The target is the anti-sigma F factor antagonist from Bacillota.

Target sequence: MTPEIEVLDSTLVARLQGELDMKVTDSMRSALDQALDTSGAKHLLFDLRQVSFIDSSGLGVILGRYRRIVDKGGRLGFVNVEPPVRRVLELSGVLRISTEFQDEHQAVAELARGGLA

Starting minibinder sequence: MTDEELMKDILKAVFPEALYDNPTAEAAKRELREMVAIIARYNSGVSEATVHRLGEEVIAEWEAEQ

Here is the predicted structure of the unmutated complex.
């Protein structure tokens, strides 16, 4: 799987698709890292609308990238956290240490304000 | 699968990411413990003490395999 990635203001928007499991963790990590390195984006937003499943392996990549973002003083956000994936995200606590936005537009606008402070 | 079993699986997936992201195993263990503290505080199903214990189990099991 190759995420659809777009940088808007200082936020990297990663639109993930399908099942986030061991089969895709390497490609997902590589794509995210390359985009973060190249763009210098401060914040990371995951759009999970097209994600049907996340297991612990997919979550590991997400948490690892959270660590990278926070180390640079940025924030992690999510949009479109649907019932199939919400349980595993909640168990990890990631939804409490990030921000859940109503949509990508709101997220980018709000993160752009926080990113300049 | 219980919340405790799922939590251990999550921590077993977090540690390889820390190993990937750090130059030494010692730095990766420190990162894992920092992530364990965050997860212990903010998770919605497993006590803080249990999350910390599971994190140390993950490290110990990894070390036994080296």
């Amino acid at each position: 799987m190759t995420p659809e990635i777009e940088v808007l203001d200082s936020t990297l928007v990663a639109r993930l698709q399908g099942e986030l499991d061991m089969k895709v963790t390497d490609s997902m990590r590589s794509a995210l890292d390359q985009a973060l390195d190249t763009s210098g984006a401060k914040h990371l937003l995951f759009d999970l609308r097209q994600v049907s499943f996340i297991d612990s392996s997919g979550l590991g990549v997400i948490l690892g990238r959270y660590r990278r973002i926070v180390d640079k003083g940025g924030r992690l956000g999510f949009v479109n956290v649907e019932p199939p994936v919400r349980r595993v995200l909640e168990l990890s606590g990631v939804l409490r240490i990030s921000t859940e936005f109503q949509d990508e537009h709101q997220a980018v606008a709000e993160l752009a304000r926080g990113g300049l402070a | 699968m219980t919340d405790e079993e799922l939590m251990k699986d999550i921590l077993k997936a977090v540690f390889p990411e820390a190993l990937y992201d750090n130059p030494t195993a010692e730095a990766a263990k420190r990162e894992l413990r920092e992530m364990v503290a965050i997860i212990a505080r903010y998770n919605s199903g497993v006590s803080e003490a249990t999350v910390h214990r599971l994190g140390e189990e993950v490290i110990a099991e990894w070390e036994a395999e080296q």

Every structure and every statement about binding here comes from prediction rather than measurement.

## Variant 1: A13→V

For the A13→V variant, the interface with the target is predicted to bind far worse. In the starting design, which serves as the parent sequence, A13 lies in the binder's first helix and rests against target S56. With valine there, no reliable complex is obtained. Valine branches at its β-carbon, so it may crowd this close approach or strain the helix. The mutation is discarded.

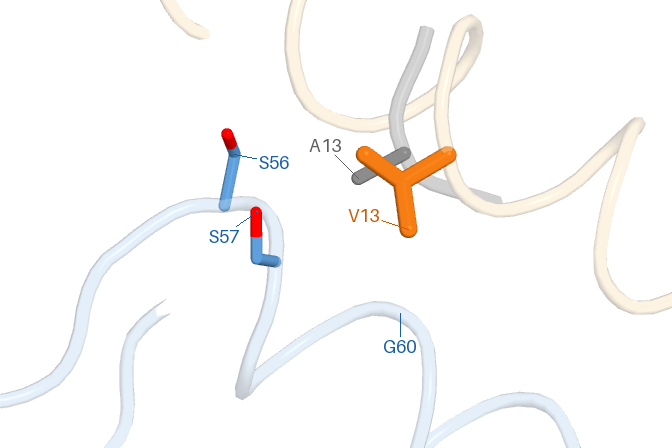
A13→V beside target S56, S57 and G60, with the old side chain in gray, the new one in orange and target residues in blue. The close-ups each come from a single predicted structure, whose polar contacts are dashed; the discussion ignores those that don't recur across predictions.

## Variant 2: E34→Q and Y42→F

Our calculations indicate that E34→Q and Y42→F, both in the second helix, together disfavor complex formation. Glutamine reduces the salt bridge with target R67 to a hydrogen bond. Phenylalanine keeps tyrosine's packing against target R96 and I97 and its backbone hydrogen bond to R96, but loses contact with target G93. Either loss could be responsible, and neither mutation is kept.

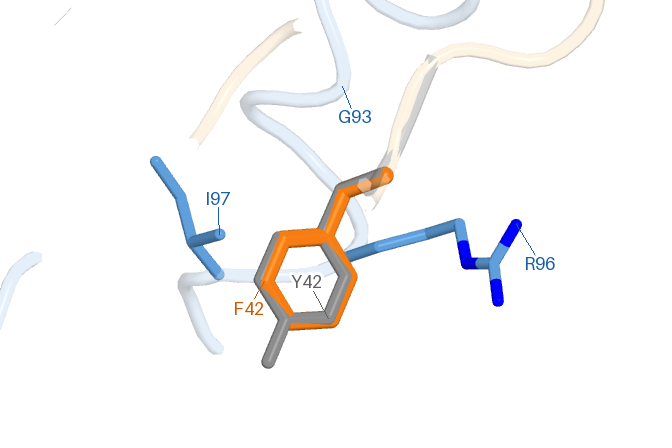
Y42→F with target G93, R96 and I97.

## Variant 3: E17→N and M35→W

If the binder acquires E17→N and M35→W, the complex is expected to be much less stable. In the parent sequence, E17 of the first helix forms salt bridges with target R29 and R65 and lies across G60 and V61. M35 of the second helix nestles against target L63, Y66 and R67. The variant cannot be placed with confidence and is set aside. Lost charge and excess bulk are both plausible causes.

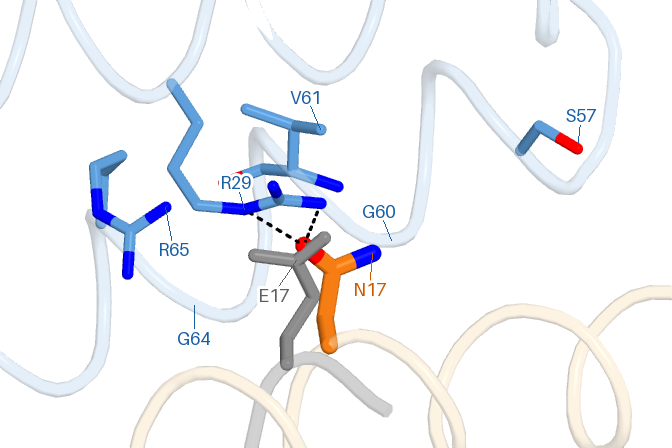
E17→N among target R29, G60, V61 and R65.

## Variant 4: E17→D

The binder is modified through E17→D alone, and its predicted affinity falls. Aspartate still pairs with target R29 and R65 but, being one methylene shorter, no longer covers target G60 and V61. This suggests that the length of glutamate matters in addition to its charge. E17 is retained.

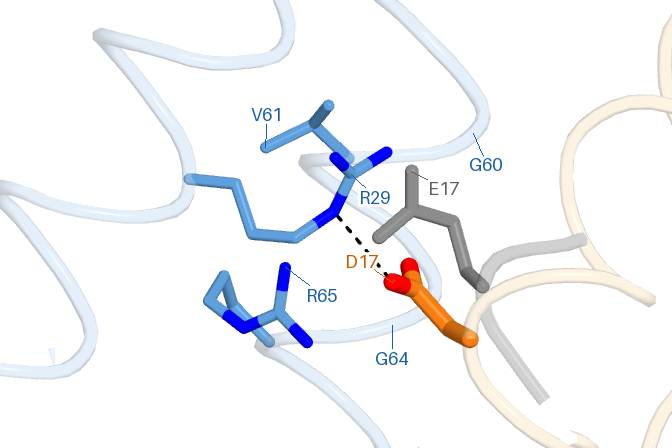
E17→D with target R29, G60, V61 and R65.

## Variant 5: I10→A and E17→Q

For the variant carrying I10→A and E17→Q, modelled binding is far worse, and no dependable arrangement of the complex emerges. Alanine trims away most of the first-helix side chain that meets target L59. Glutamine has the reach of glutamate but lacks the charge that complements target R29 and R65. The two effects cannot be separated, and the parent sequence stands.

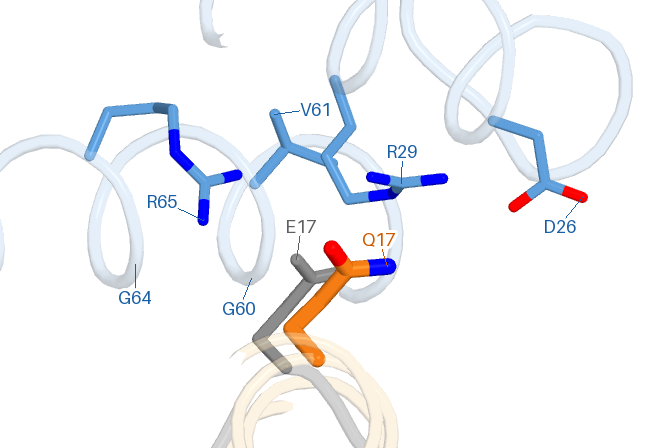
E17→Q near target D26, R29, V61 and R65.

## Variant 6: E17→I and N43→D

Calculations indicate that E17→I with N43→D strongly disfavors complex formation. Isoleucine cannot form the salt bridges of binder E17, while N43, in a binder loop, only grazes target residues E90 to G93 and R96. The variant's position on the target is uncertain, so blaming the lost salt bridges remains an inference. Both mutations are dropped.

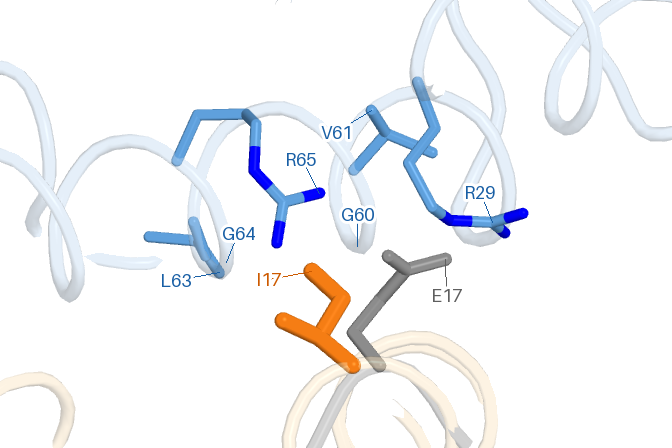
E17→I, superimposed on the parent's pose, with target R29, G60, V61 and R65.

## Variant 7: A13→F and I38→K

Assuming the binder acquires A13→F and I38→K, the complex is predicted to be less stable. Phenylalanine extends the contact with target S56 to M22 and S57, and binder D9 gains packing and a hydrogen bond with S56. In the second helix, lysine gives up isoleucine's hydrophobic contact with target I97, instead touching and hydrogen-bonding to target Y66. That loss may outweigh the gains, although neither mutation is isolated. The pair is not adopted.

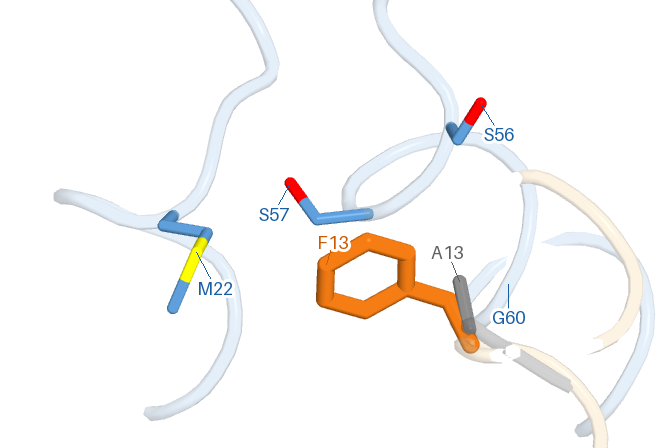
A13→F with target M22, S56, S57 and G60.

## Variant 8: E34→P and Y42→W

With E34→P and Y42→W, the binder's computed affinity falls sharply, and no trustworthy complex is found. Proline removes the charge that pairs with target R67 and, lacking an amide hydrogen, probably disturbs the second helix. Tryptophan may also be too large for tyrosine's place against target G93, R96 and I97. The parent sequence is unchanged.

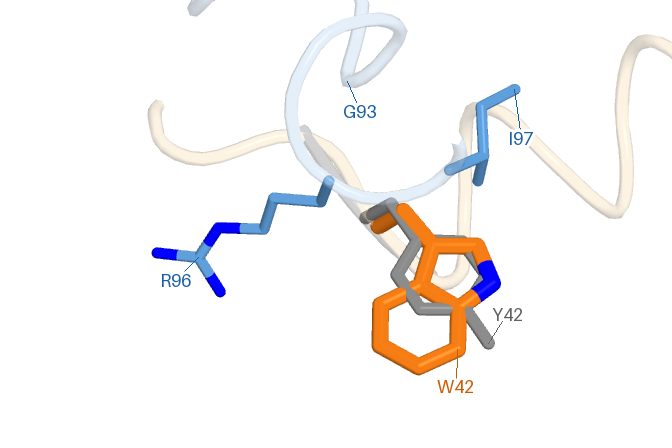
Y42→W beside target G93, R96 and I97.

## Variant 9: E17→A and E34→P

For the E17→A and E34→P variant, the interface is predicted to bind much more weakly. The pair removes the glutamates that engage target R29, R65 and R67, and puts a proline within a helix. Either mutation could account for the result, but there is no reliable model of the complex to distinguish them. Neither is carried forward.

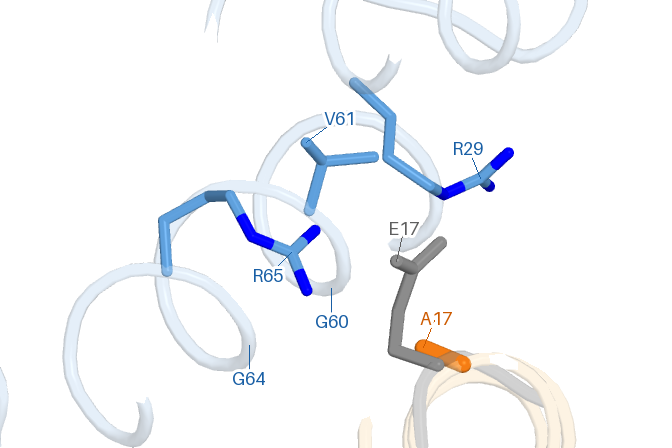
E17→A, overlaid on the parent's pose, with target R29, G60, V61 and R65.

## Variant 10: M35→S and G45→S

Our calculations indicate that M35→S and G45→S disfavor association with the target. Small, polar serine keeps none of methionine's steady contacts with target L63, Y66 and R67. Binder loop position 45 only brushes target L91 before and after, though its neighbor S44 loses a hydrogen bond to the backbone of target E90. Lost hydrophobic packing is a likely contributor, and the variant is rejected.

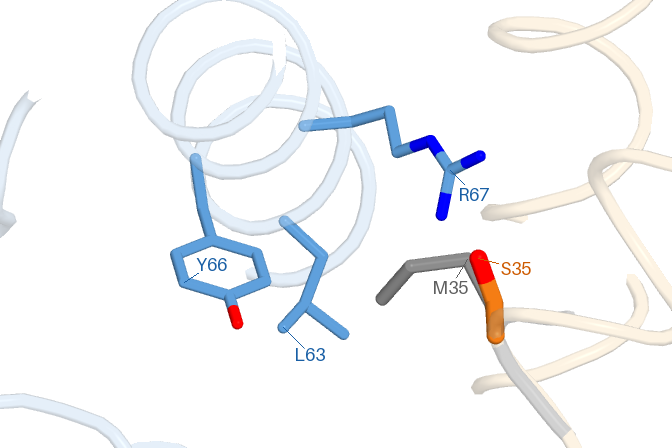
M35→S with target L63, Y66 and R67.

## Variant 11: A13→I and E17→Q

Should the binder acquire A13→I and E17→Q, the complex is expected to be far less stable. No confident placement results. Isoleucine, like valine, brings a β-branched side chain next to target S56, while glutamine again removes the charge facing target R29 and R65. Both may contribute, and neither is kept.

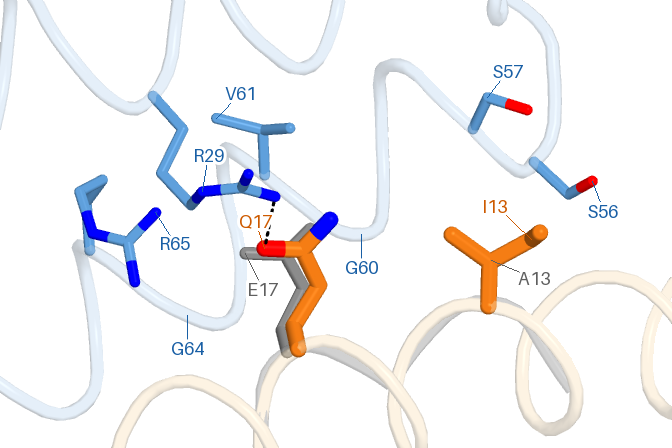
A13→I and E17→Q with target R29, S56, S57, G60 and R65.

## Variant 12: E4→K

The binder is altered through E4→K, and its predicted affinity rises greatly. Position 4, near the start of the first helix, makes no persistent target contact as either residue, so the contacts do not explain the gain. One possibility is that lysine eases repulsion within the binder's acidic run of D3, E4 and E5. This variant becomes the parent sequence.

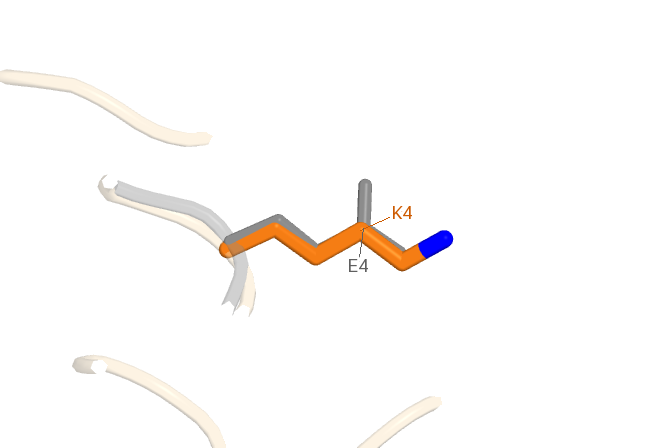
E4→K, with no target residue close enough to be drawn.

## Variant 13: I39→H and Y42→S

For the I39→H and Y42→S variant, computed binding is far worse than for the new parent sequence. I39 of the second helix only skims target L63 and S92, and histidine adds a hydrogen bond to the S92 backbone. Serine at 42 still touches target R96, but loses the backbone hydrogen bond to it and the packing against G93 and I97.

Elsewhere, binder D3 disengages from target R87 and L91, and binder M35 from target Y66, while binder I10 gains target S92. The new contacts apparently cannot offset these losses, and both mutations are discarded.

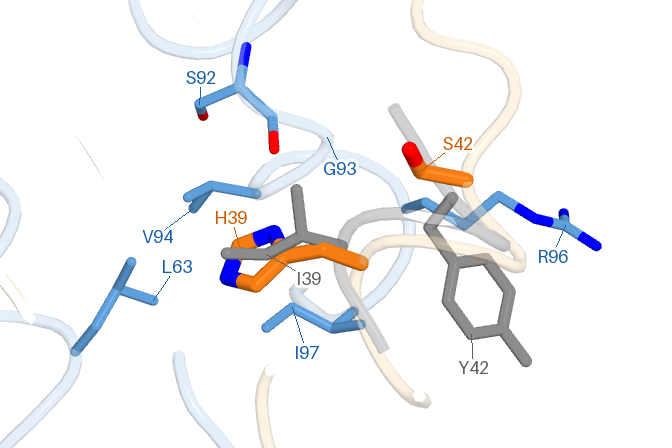
I39→H and Y42→S with target L63, S92, G93, R96 and I97.

## Variant 14: P23→G and L32→F

Calculations indicate that P23→G, in a loop, and L32→F, in the second helix, together favor complex formation. Neither position holds a target contact before or after. Binder I10 gains packing with target L91, but binder E17 loses its packing against target R29, and binder E31 approaches the like-charged target D71. These mixed shifts offer no clear explanation, and the benefit may arise within the binder's own fold. Both mutations join E4→K in the parent sequence.

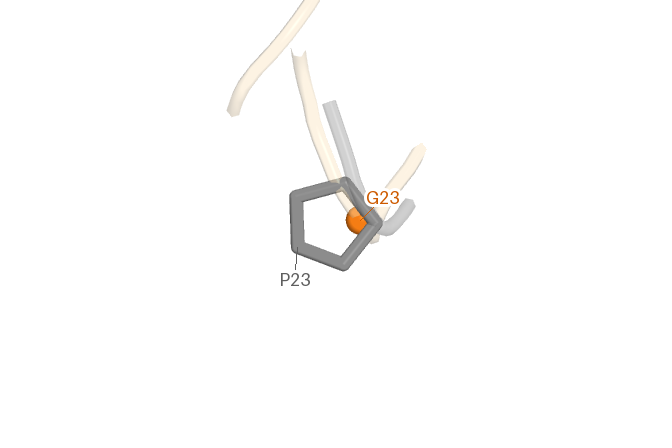
P23→G, with no target residue near enough to appear.

## Variant 15: P16→K and A28→G

Assuming the binder acquires P16→K and A28→G, the complex is predicted to be more stable. The contacts do not account for this: neither site steadily engages the target, and binder I10 and A13 lose their packing against target L91 and S56, respectively. Replacing proline may regularize the first helix, but its effect is not separated from that of glycine in the second. Both enter the parent sequence.

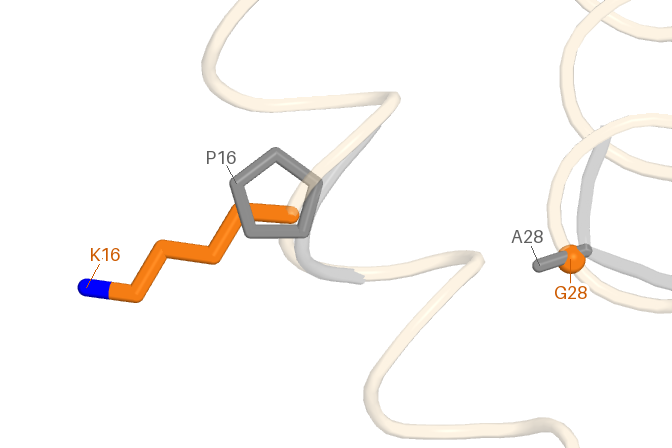
P16→K and A28→G, with no target residue within drawing distance.

## Variant 16: D3→L and M35→F

When the binder is modified through D3→L and M35→F, its predicted affinity drops steeply. Leucine, in the first helix, preserves contact with target L91 but forfeits the salt bridge to target R87. Phenylalanine meets the same target residues as methionine: L63, Y66 and R67.

Binder I10, A13 and I39 gain packing, yet binder V14 leaves target L63, and binder Y42 and S44 lose their hydrogen bonds to target R96 and E90. The lost charge pair or a displacement caused by the rigid ring could be responsible. Neither mutation is retained.

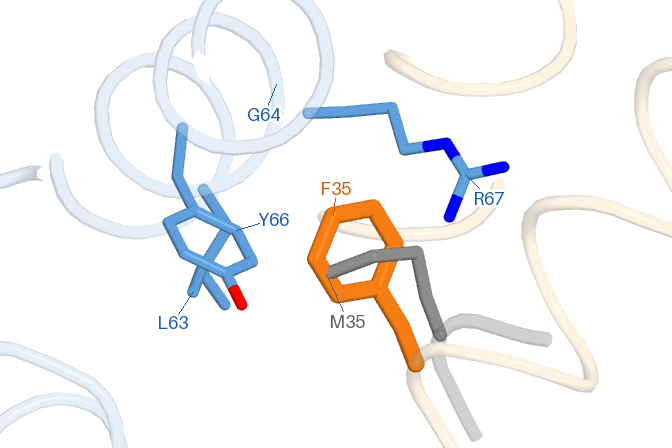
M35→F against target L63, G64, Y66 and R67.

## Variant 17: A13→D and N43→A

For the A13→D and N43→A variant, the interface is predicted to bind about as well as before. Binder A13 by now makes only glancing contact, whereas aspartate packs against target S56 and S57, hydrogen-bonding to the former and to the backbone of the latter. Loop position 43 stays peripheral. Binder I39 gains contact with target S92, and binder S44 a backbone hydrogen bond with target L91. The cost of desolvating aspartate may cancel these gains, and the parent sequence stands.

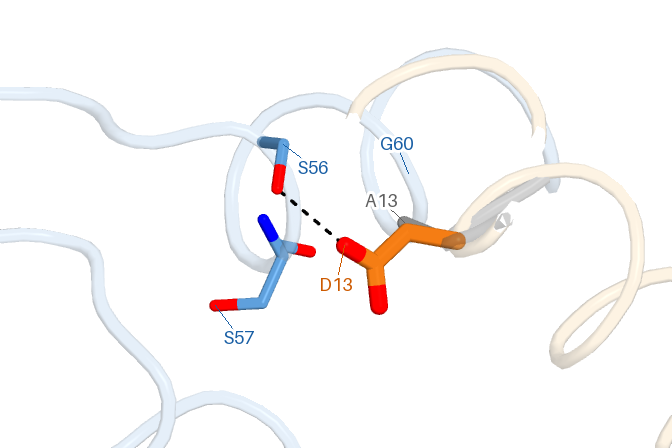
A13→D beside target S56, S57 and G60.

## Variant 18: L6→H and Y20→V

Our calculations indicate that L6→H and Y20→V, both in the first helix, are together roughly neutral toward complex formation. Histidine keeps leucine's contact with target L91 and adds V88, while valine, like tyrosine, rests against target R29. Binder I10 regains target L91, and binder S44 loses its hydrogen bond to the target E90 backbone. Preserved packing may explain the tolerance. The pair is not adopted.

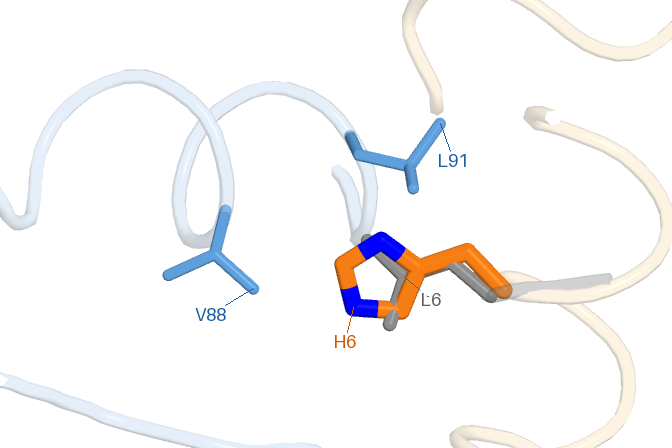
L6→H with target V88 and L91.

## The final design and its interface

The best design is variant 15, which carries E4→K, P16→K, P23→G, A28→G and L32→F. Its interface is modelled with confidence, and it is predicted to bind far better than the starting design.

Final sequence: MTDKELMKDILKAVFKEALYDNGTAEAGKREFREMVAIIARYNSGVSEATVHRLGEEVIAEWEAEQ

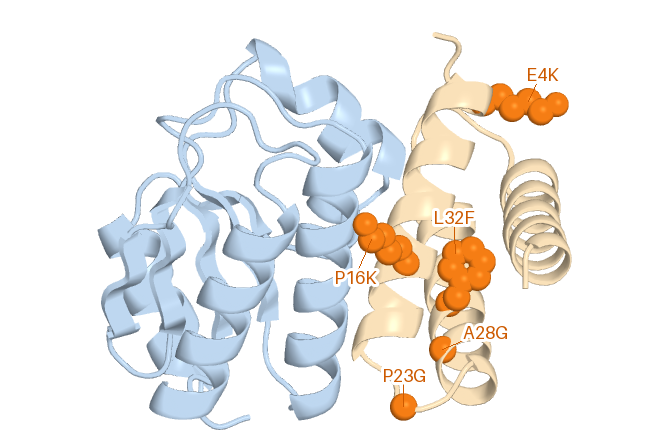
The final complex, with the target in pale blue, the binder in pale orange and side chains that differ from the start as orange spheres.

The predictions favor a binder that meets the target's arginines with acidic side chains: D3 for target R87, E17 for R29 and R65, D21 for R65, and E34 for R67. The evidence is clearest at binder position 17, where even aspartate falls short of glutamate.

Hydrophobic packing accompanies these charge pairs. Binder L6 and M7 cover target L91, I10 meets target L59, V14 target L63, and I38 target I97. The favored designs keep a flexible methionine at 35 against target L63, Y66 and R67, and a tyrosine at 42 against target G93, R96 and I97, while binder S44 hydrogen-bonds to target R87 and E90. These positions are mutated only in pairs or not at all, so their individual weights are uncertain, and positions 6 and 20 appear to allow some variety.

The predictions argue against shortening or neutralizing binder E17, proline at 34, and β-branched residues at 13, where alanine suffices and aspartate appears tolerated. Extra contacts alone do not ensure better predicted binding. What the predictions favor is keeping the charged and hydrophobic interface intact while adjusting binder positions that make no lasting contact with the target.